# Editing a minibinder against a DUF4406 protein

The target is a DUF4406 domain-containing protein from Eubacteriales.

Target sequence: MLEIQAIKKSASTTNGHVVSDPVFCMIPASKDLNTLAGLYKKELEAAAFKGAETIYFPSLSCSSQPLLFRAISQIYRTILDFGDAGDTSVKKVCIVCEDDDIRNTYMVVWNFYYAGTKNARMNDGRWD

Starting binder: SVMEELREEFSEDDILNMLEAFLKVIKSDKEEVKKILKESGGDEKKIMKGILKLMKKHGVSEKDLEIFEMPMKGGNTKPIVKFIKTILNQ

The two are predicted to dock like this:
Amino acid sequence: MLEIQAIKKSASTTNGHVVSDPVFCMIPASKDLNTLAGLYKKELEAAAFKGAETIYFPSLSCSSQPLLFRAISQIYRTILDFGDAGDTSVKKVCIVCEDDDIRNTYMVVWNFYYAGTKNARMNDGRWD
Amino acid sequence: SVMEELREEFSEDDILNMLEAFLKVIKSDKEEVKKILKESGGDEKKIMKGILKLMKKHGVSEKDLEIFEMPMKGGNTKPIVKFIKTILNQ
């Protein structure tokens, strides 16, 4: 089962937990949702090829656009489809949010459409 | 679960349309949303009911209202309440 998190970035986040084989991804900004989804898919596949267990993605910006809900939903769907497609090393996908505003937006989209899914779970603020 | 039932009955597009309608209401009527938060005393269920009534007043479709209401029936209302507070601050 794939674990998904939307976490708030903090000044020092090394709280003594051990993260083995992390991959930190950079995602270029894109206004096109299909292009954006493709970038996430590419990074997920690359991380799986390298044998990574945990992947960190940057969040979208709250100030971006009125399509923010749709962009977030597309990203979640991309991550979930990746988790469904195969047996990979990747166990955890973490979205690193600059502030509570964007984190709460991710959590709202999860709560309304993705909560209770059986092939993945949101680890922070469990929701079913 | 209630949320599993929601996505079986409604498409992703339906749910995202509801979220857009909801956002439009709270942005256009921030003062009434502030009143709802104050009068509810932090009670998430009262907040959600107040927002639902406000959405009805703004002419939100019955379909969108039905979707918005689902977390109150056994789901988690905390994320939407936190989101409302976020929008009111900016």

Every structure and binding effect described here comes from computation, not measurement.

## 1. p.Met3Leu and p.Glu12Asp

Binder Met3 rests on target Phe112 and Ala115. Binder Glu12 hydrogen-bonds to target Ser73 and Tyr114, forms a salt bridge with Arg77 and touches Tyr113.

Predicted binding drops sharply, and the mutant has no reliable placement on the target. Aspartate keeps the charge but is one carbon shorter, so it may not reach all those partners. The leucine could also be responsible.

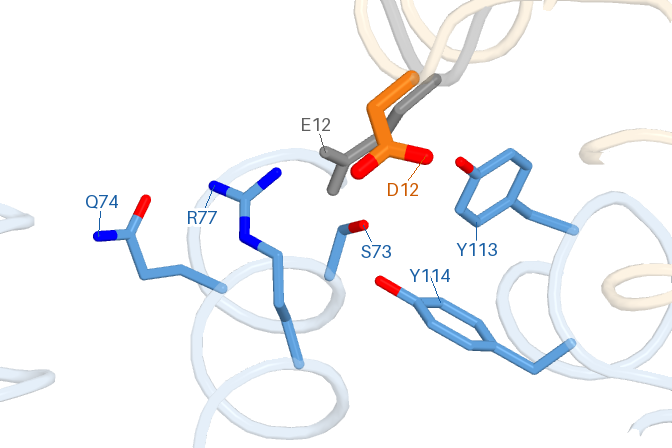
p.Glu12Asp overlaid on the earlier pose near target Ser73, Arg77 and Tyr114, with the old side chain gray, the new one orange and target residues blue. Here and below, any dashes link polar atoms that lie close in one sampled model; the text follows the consensus of the predictions, so the two can differ.

## 2. p.Leu19Tyr

Leu19, in the binder's second helix, sits against target Phe69, Val108, Val109 and Phe112.

With tyrosine here, binding is expected to weaken greatly. No convincing complex emerges, probably because a large ring with a polar tip fits poorly among these greasy side chains.

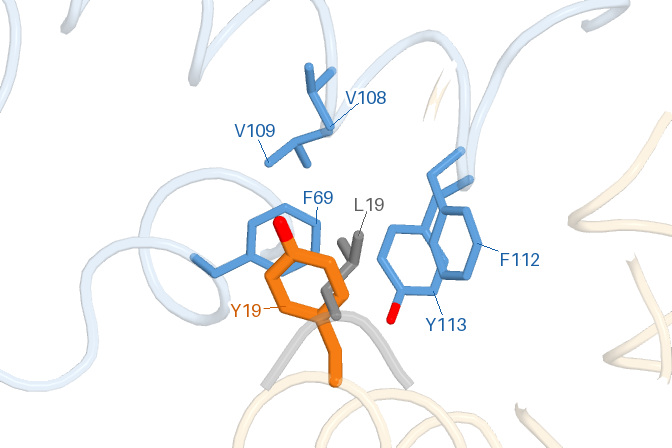
p.Leu19Tyr beside target Phe69, Val108, Val109 and Phe112.

## 3. p.Asn17Glu

Binder Asn17 hydrogen-bonds to target Arg70.

Predicted affinity turns out about the same, and the baseline stays. Despite its complementary charge, glutamate makes no lasting contact, and binder Leu19 and Ile80 slip off target Val108. The original hydrogen bond appears dispensable.

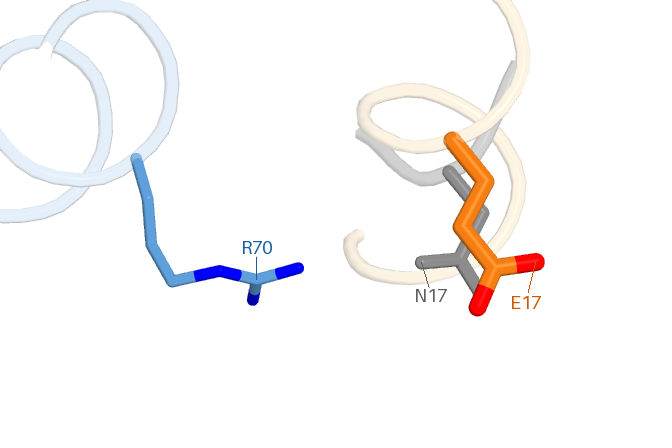
p.Asn17Glu with target Arg70.

## 4. p.Phe83Tyr and p.Thr86Ser

In the binder's sixth helix, Phe83 lies against target Phe69, Thr105 and Val108. Binder Thr86 touches target Asp101 and hydrogen-bonds to Asn104.

Compared with the baseline, this mutant gains predicted affinity, and both edits carry forward. Tyr83 keeps the ring's contacts and adds target Asn104, while Ser86 retains Asp101 but loses the hydrogen bond. Binder Lys78 also meets target Asp128. A hydroxyl-bearing ring may suit this partly polar surface, though neither edit is tested alone.

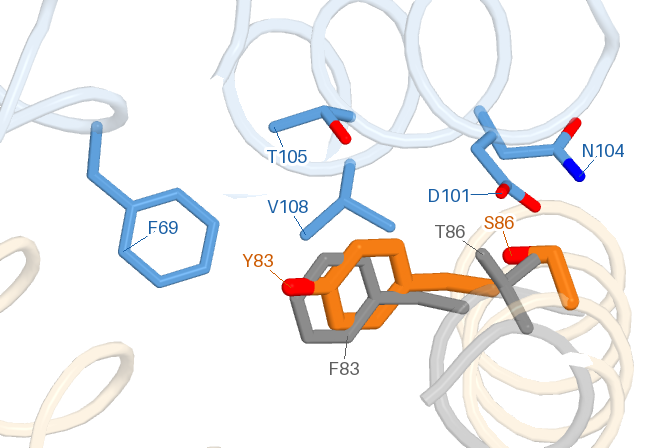
p.Phe83Tyr and p.Thr86Ser among target Phe69, Asp101, Asn104, Thr105 and Val108.

## 5. p.Met3Tyr, p.Glu20Thr and p.Ile80Asn

Binder Met3 touches target Phe112, binder Glu20 leans on target Phe69, and binder Ile80 contacts target Val108 and Phe112.

The calculation estimates that these edits greatly diminish binding, leaving no dependable pose. Tyrosine might crowd the interface, or the short, polar asparagine might cover Phe112 poorly, but the three effects cannot be separated.

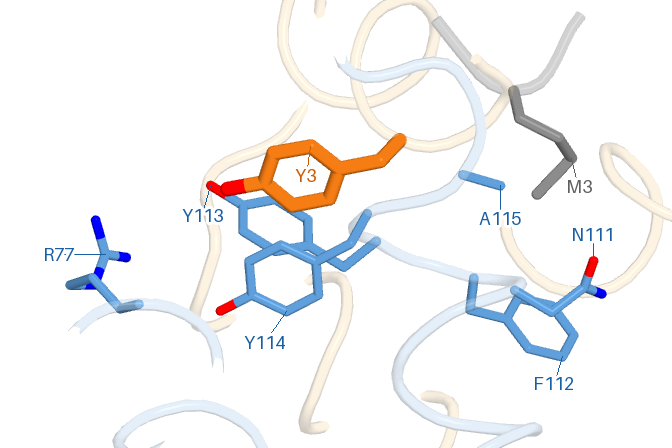
p.Met3Tyr overlaid on the earlier pose near target Phe112, Tyr113 and Ala115.

## 6. p.Glu20Gln, p.Leu23Ser and p.Asn76Ser

Binder Glu20 and Leu23 both contact target Phe69. Asn76, in a binder loop, makes a backbone hydrogen bond with target Asn111.

These edits leave predicted binding roughly as is, and none is kept. Gln20 only grazes Phe69, Ser23 still touches it, and Ser76 preserves the backbone bond. With other contacts both gained and lost, none of the three original side chains seems essential.

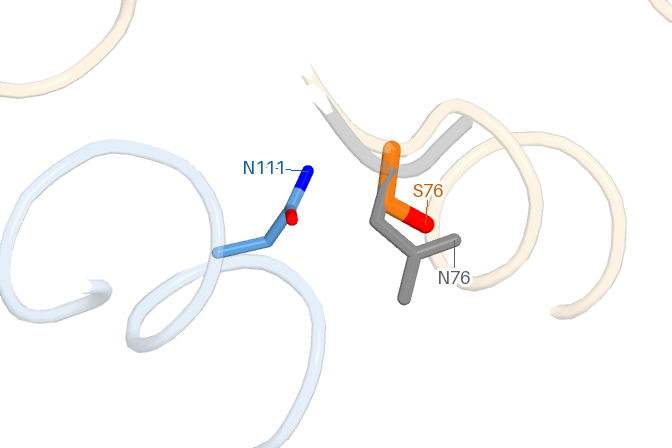
p.Asn76Ser with target Asn111.

## 7. p.Glu12Gln, p.Leu16Tyr and p.Tyr83Ile

Binder Glu12 engages target Ser73, Arg77 and Tyr113, and binder Leu16 nestles against target Phe69, Arg70 and Ser73. Binder Tyr83 covers target Phe69, Asn104, Thr105 and Val108.

The predicted change is a large decrease in binding, with no trustworthy pose. The mutant removes a salt-bridging charge, enlarges a packed leucine and gives up an aromatic ring. Any of these could be costly.

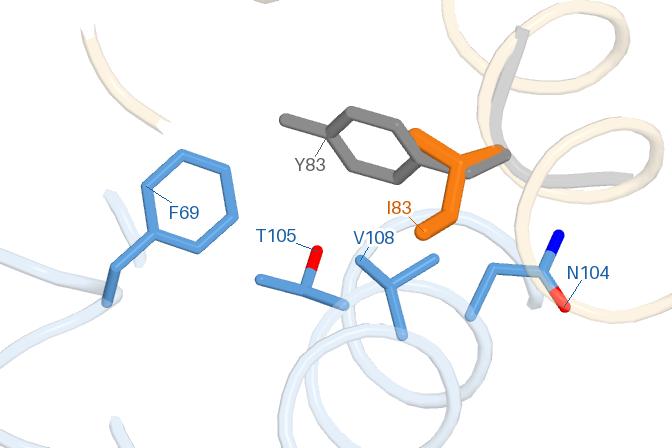
p.Tyr83Ile overlaid on the earlier pose near target Phe69, Asn104, Thr105 and Val108.

## 8. p.Arg7Gln, p.Leu19His and p.Gln90Leu

Binder Arg7 touches target Tyr113 and hydrogen-bonds to the backbone of Tyr113 and Ala115. Binder Leu19 occupies the hydrophobic patch between target Phe69 and Phe112, while the binder's terminal Gln90 hydrogen-bonds to target Asp101.

With these edits, binding is expected to become much weaker. The binder adopts a different pose, where Gln7 and Leu90 have no steady partners and His19 reaches only target Val108 and Phe112. Losing polar anchors while making the greasy center more polar plausibly unseats it.

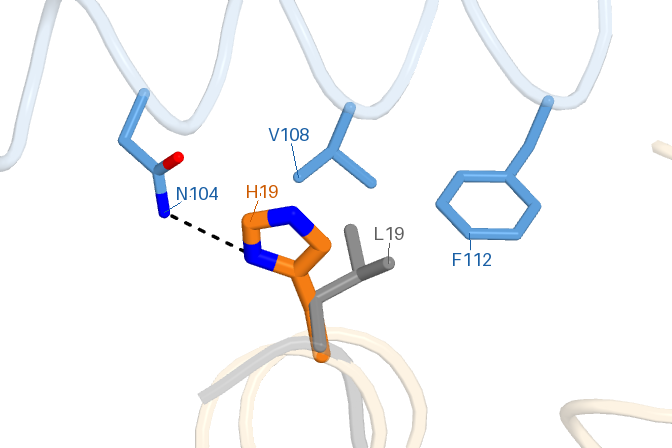
p.Leu19His with target Asn104, Val108 and Phe112, the old binder overlaid on the new pose.

## 9. p.Glu4Gln and p.Tyr83Ala

Binder Glu4 touches Gly116 in a target loop, and binder Tyr83 spans target Phe69, Asn104, Thr105 and Val108.

Computed affinity comes out far lower. The pose shifts, Gln4 loses steady contact and Ala83 merely brushes target Asn111. Distant binder residues Arg7 and Asn17 lose hydrogen bonds too. The missing ring is the likelier cause, although the glutamine may contribute.

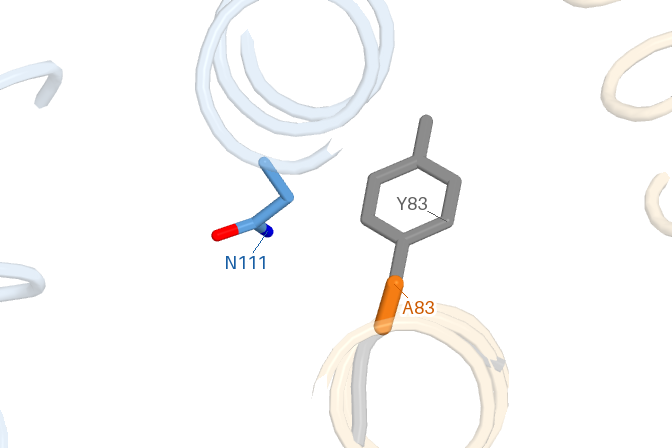
p.Tyr83Ala with target Asn111, the old binder overlaid on the new pose.

## 10. p.Pro71Gln and p.Lys78Ala

Pro71, in the binder's fifth helix, rests on target Phe112. Binder Lys78 touches target Asp128.

Relative to the baseline, the mutant loses predicted affinity. Gln71 keeps Phe112 and adds a hydrogen bond to its backbone, but Ala78 contacts nothing consistently, and binder Asn76 loses its bond to target Asn111. The new bond apparently fails to offset the losses nearby.

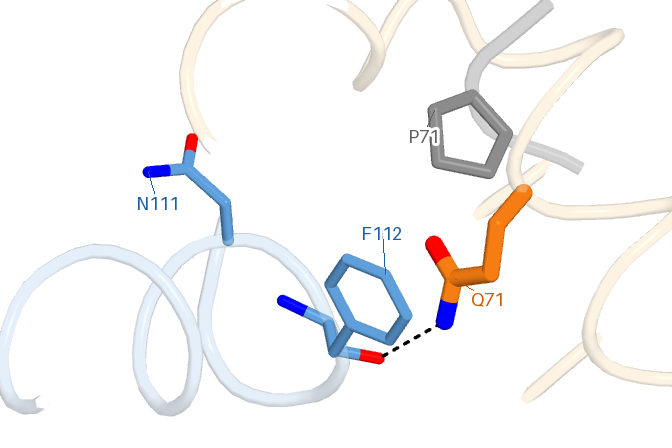
p.Pro71Gln beside target Asn111 and Phe112.

## 11. p.Glu20Thr

Binder Glu20 lies against the ring of target Phe69.

The calculation indicates that this edit boosts binding, so it joins the baseline. Thr20 settles on target Pro66, and binder Leu23 gains target Gln65. A compact, uncharged residue may fit this edge better. The result also suggests that mutant 5 suffered from its other edits.

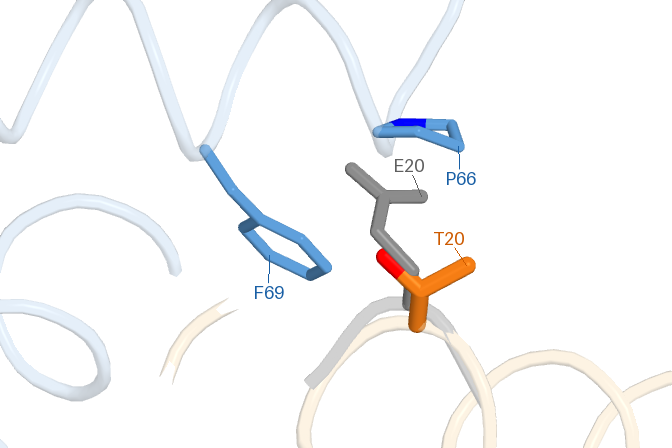
p.Glu20Thr beside target Pro66 and Phe69.

## 12. p.Met18Ala

Binder Met18 packs against target Phe112.

Alanine here greatly weakens predicted binding. It makes no steady target contact, and although binder Phe68 now touches Phe112, binder Ile80 and Ser86 each lose a contact. Methionine's long, nonpolar chain probably fills space that a methyl group cannot.

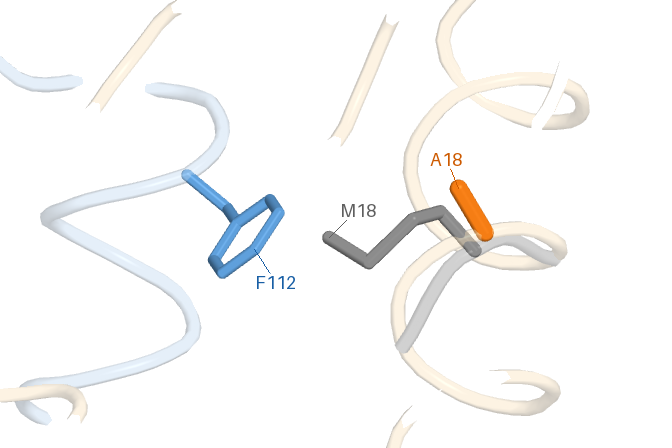
p.Met18Ala with target Phe112.

## 13. p.Pro79Ser

Pro79, early in the binder's sixth helix, contacts target Met107, Val108 and Asn111.

The computed effect is a steep fall in binding. Ser79 keeps Met107 and hydrogen-bonds to Asn111, but both it and binder Ile80 lose Val108. Proline's rigid, nonpolar ring seems more valuable here than an extra hydrogen bond.

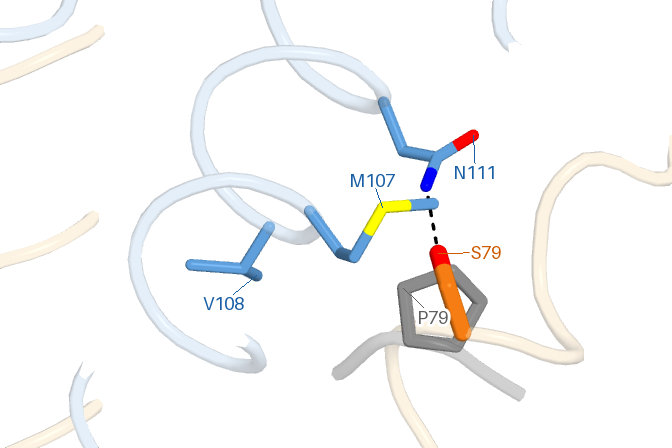
p.Pro79Ser near target Met107, Val108 and Asn111.

## 14. p.Arg7Lys and p.Leu19His

Binder Arg7 bonds to the backbone of target Tyr113 and Ala115 and touches Tyr113 and Tyr114. Binder Leu19 contacts target Phe69, Val108, Val109 and Phe112.

With both edits introduced, binding is predicted to weaken severely. The pose shifts, Lys7 finds no stable partner and His19 retains only Phe69. Lysine preserves the charge but lacks arginine's fan of hydrogen-bond donors, while histidine is probably too polar for the patch. Either could drive the loss.

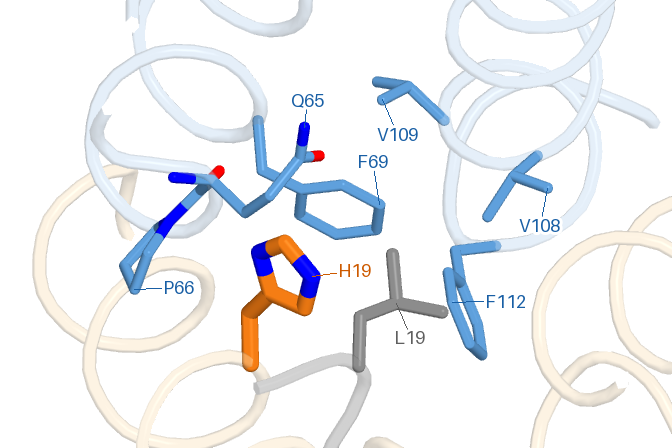
p.Leu19His near target Phe69, Val108, Val109 and Phe112.

## 15. p.Thr20Met, p.Lys27Leu and p.Phe68Arg

Binder Thr20 sits on target Pro66. Binder Lys27 and Phe68 only skim target Gln65 and Phe112, respectively.

Predicted affinity ends up much lower, with no credible pose. Methionine may be a poor fit beside Pro66, or arginine may disturb the nonpolar surroundings of Phe112. Without new contacts to inspect, the cause remains open.

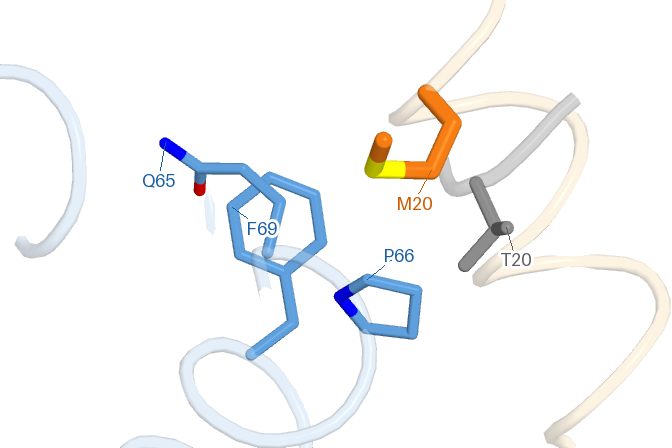
p.Thr20Met near target Gln65, Pro66 and Phe69.

## 16. p.Asn76Gln

Binder Asn76 makes the loop's backbone hydrogen bond with target Asn111.

Against the baseline, this mutant shows a large predicted loss of affinity. The bond disappears, and binder Pro79 and Ile80 lose target Met107 and Val108, respectively. Since serine preserved the bond in mutant 6, the loop may need a short side chain to hold its shape.

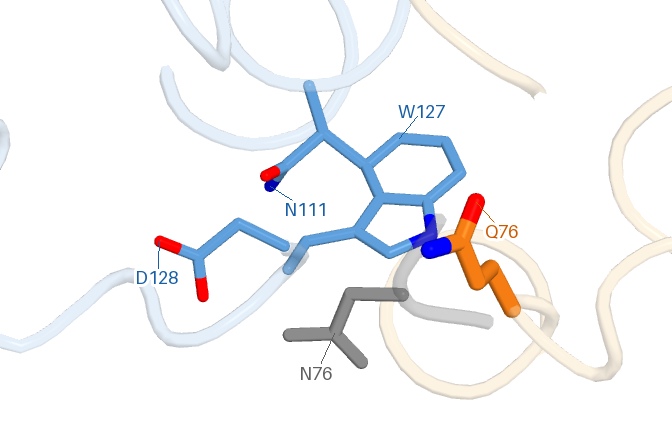
p.Asn76Gln near target Asn111, Trp127 and Asp128.

## 17. p.Ile15Val, p.Leu23Tyr and p.Ile80Lys

Binder Ile15 contacts target Phe112 and Tyr113, binder Leu23 touches target Gln65 and Phe69, and binder Ile80 rests on target Val108 and Phe112.

The calculation estimates stronger binding, and all three edits are kept. Val15 and Tyr23 retain their predecessors' partners. Lys80 gives up Val108 but hydrogen-bonds to target Asn111 while still lying on Phe112, and binder Glu4 gains a salt bridge with target Lys118. Lysine's long stem and charged tip may serve both neighbors better than mutant 5's short asparagine could, though no single edit can claim the gain.

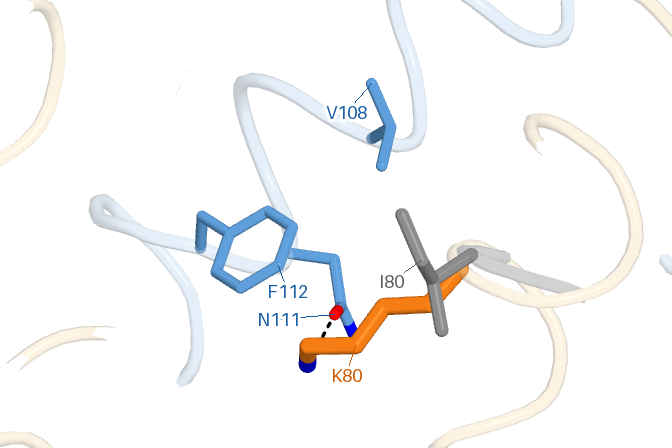
p.Ile80Lys beside target Val108, Asn111 and Phe112.

## What this target wants from a binder

Mutant 17 is the best design overall, with a confidently modelled interface and far better predicted binding than the start. It carries p.Ile15Val, p.Glu20Thr, p.Leu23Tyr, p.Ile80Lys, p.Phe83Tyr and p.Thr86Ser.

Final binder: SVMEELREEFSEDDVLNMLTAFYKVIKSDKEEVKKILKESGGDEKKIMKGILKLMKKHGVSEKDLEIFEMPMKGGNTKPKVKYIKSILNQ

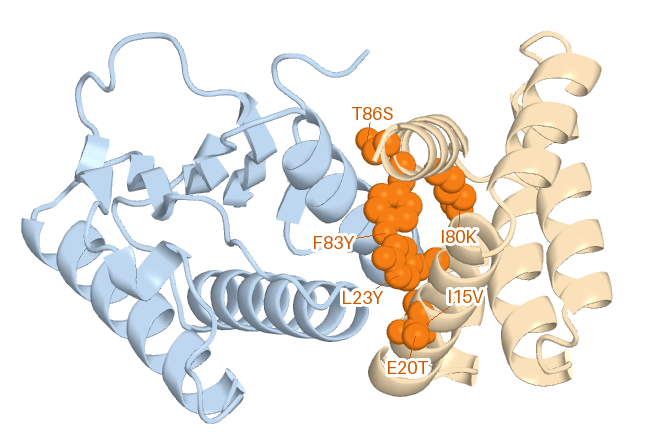
The final complex, with the target pale blue, the binder pale orange and side chains that differ from the start shown as orange spheres.

The predictions favor nonpolar cover for target Phe69, Val108, Val109 and Phe112. On the binder, that means leucine at 19, a substantial side chain such as methionine at 18, proline at 79 and probably an aromatic ring at 83.

Around that center, they favor threonine at binder position 20 beside target Pro66, and a short residue at 76 that preserves the backbone bond to target Asn111. Binder Arg7, which grips the backbone of target Tyr113 and Ala115, and Glu12, which bonds to target Ser73 and Tyr114, also look worth keeping. Those two, like the useful-looking Lys80, are only ever changed alongside other edits.

The predictions disfavor bulky or polar rings at binder position 19, trimming 18 or 83 to alanine, and lengthening 76. They also caution against trading close packing for one more hydrogen bond, as at position 79.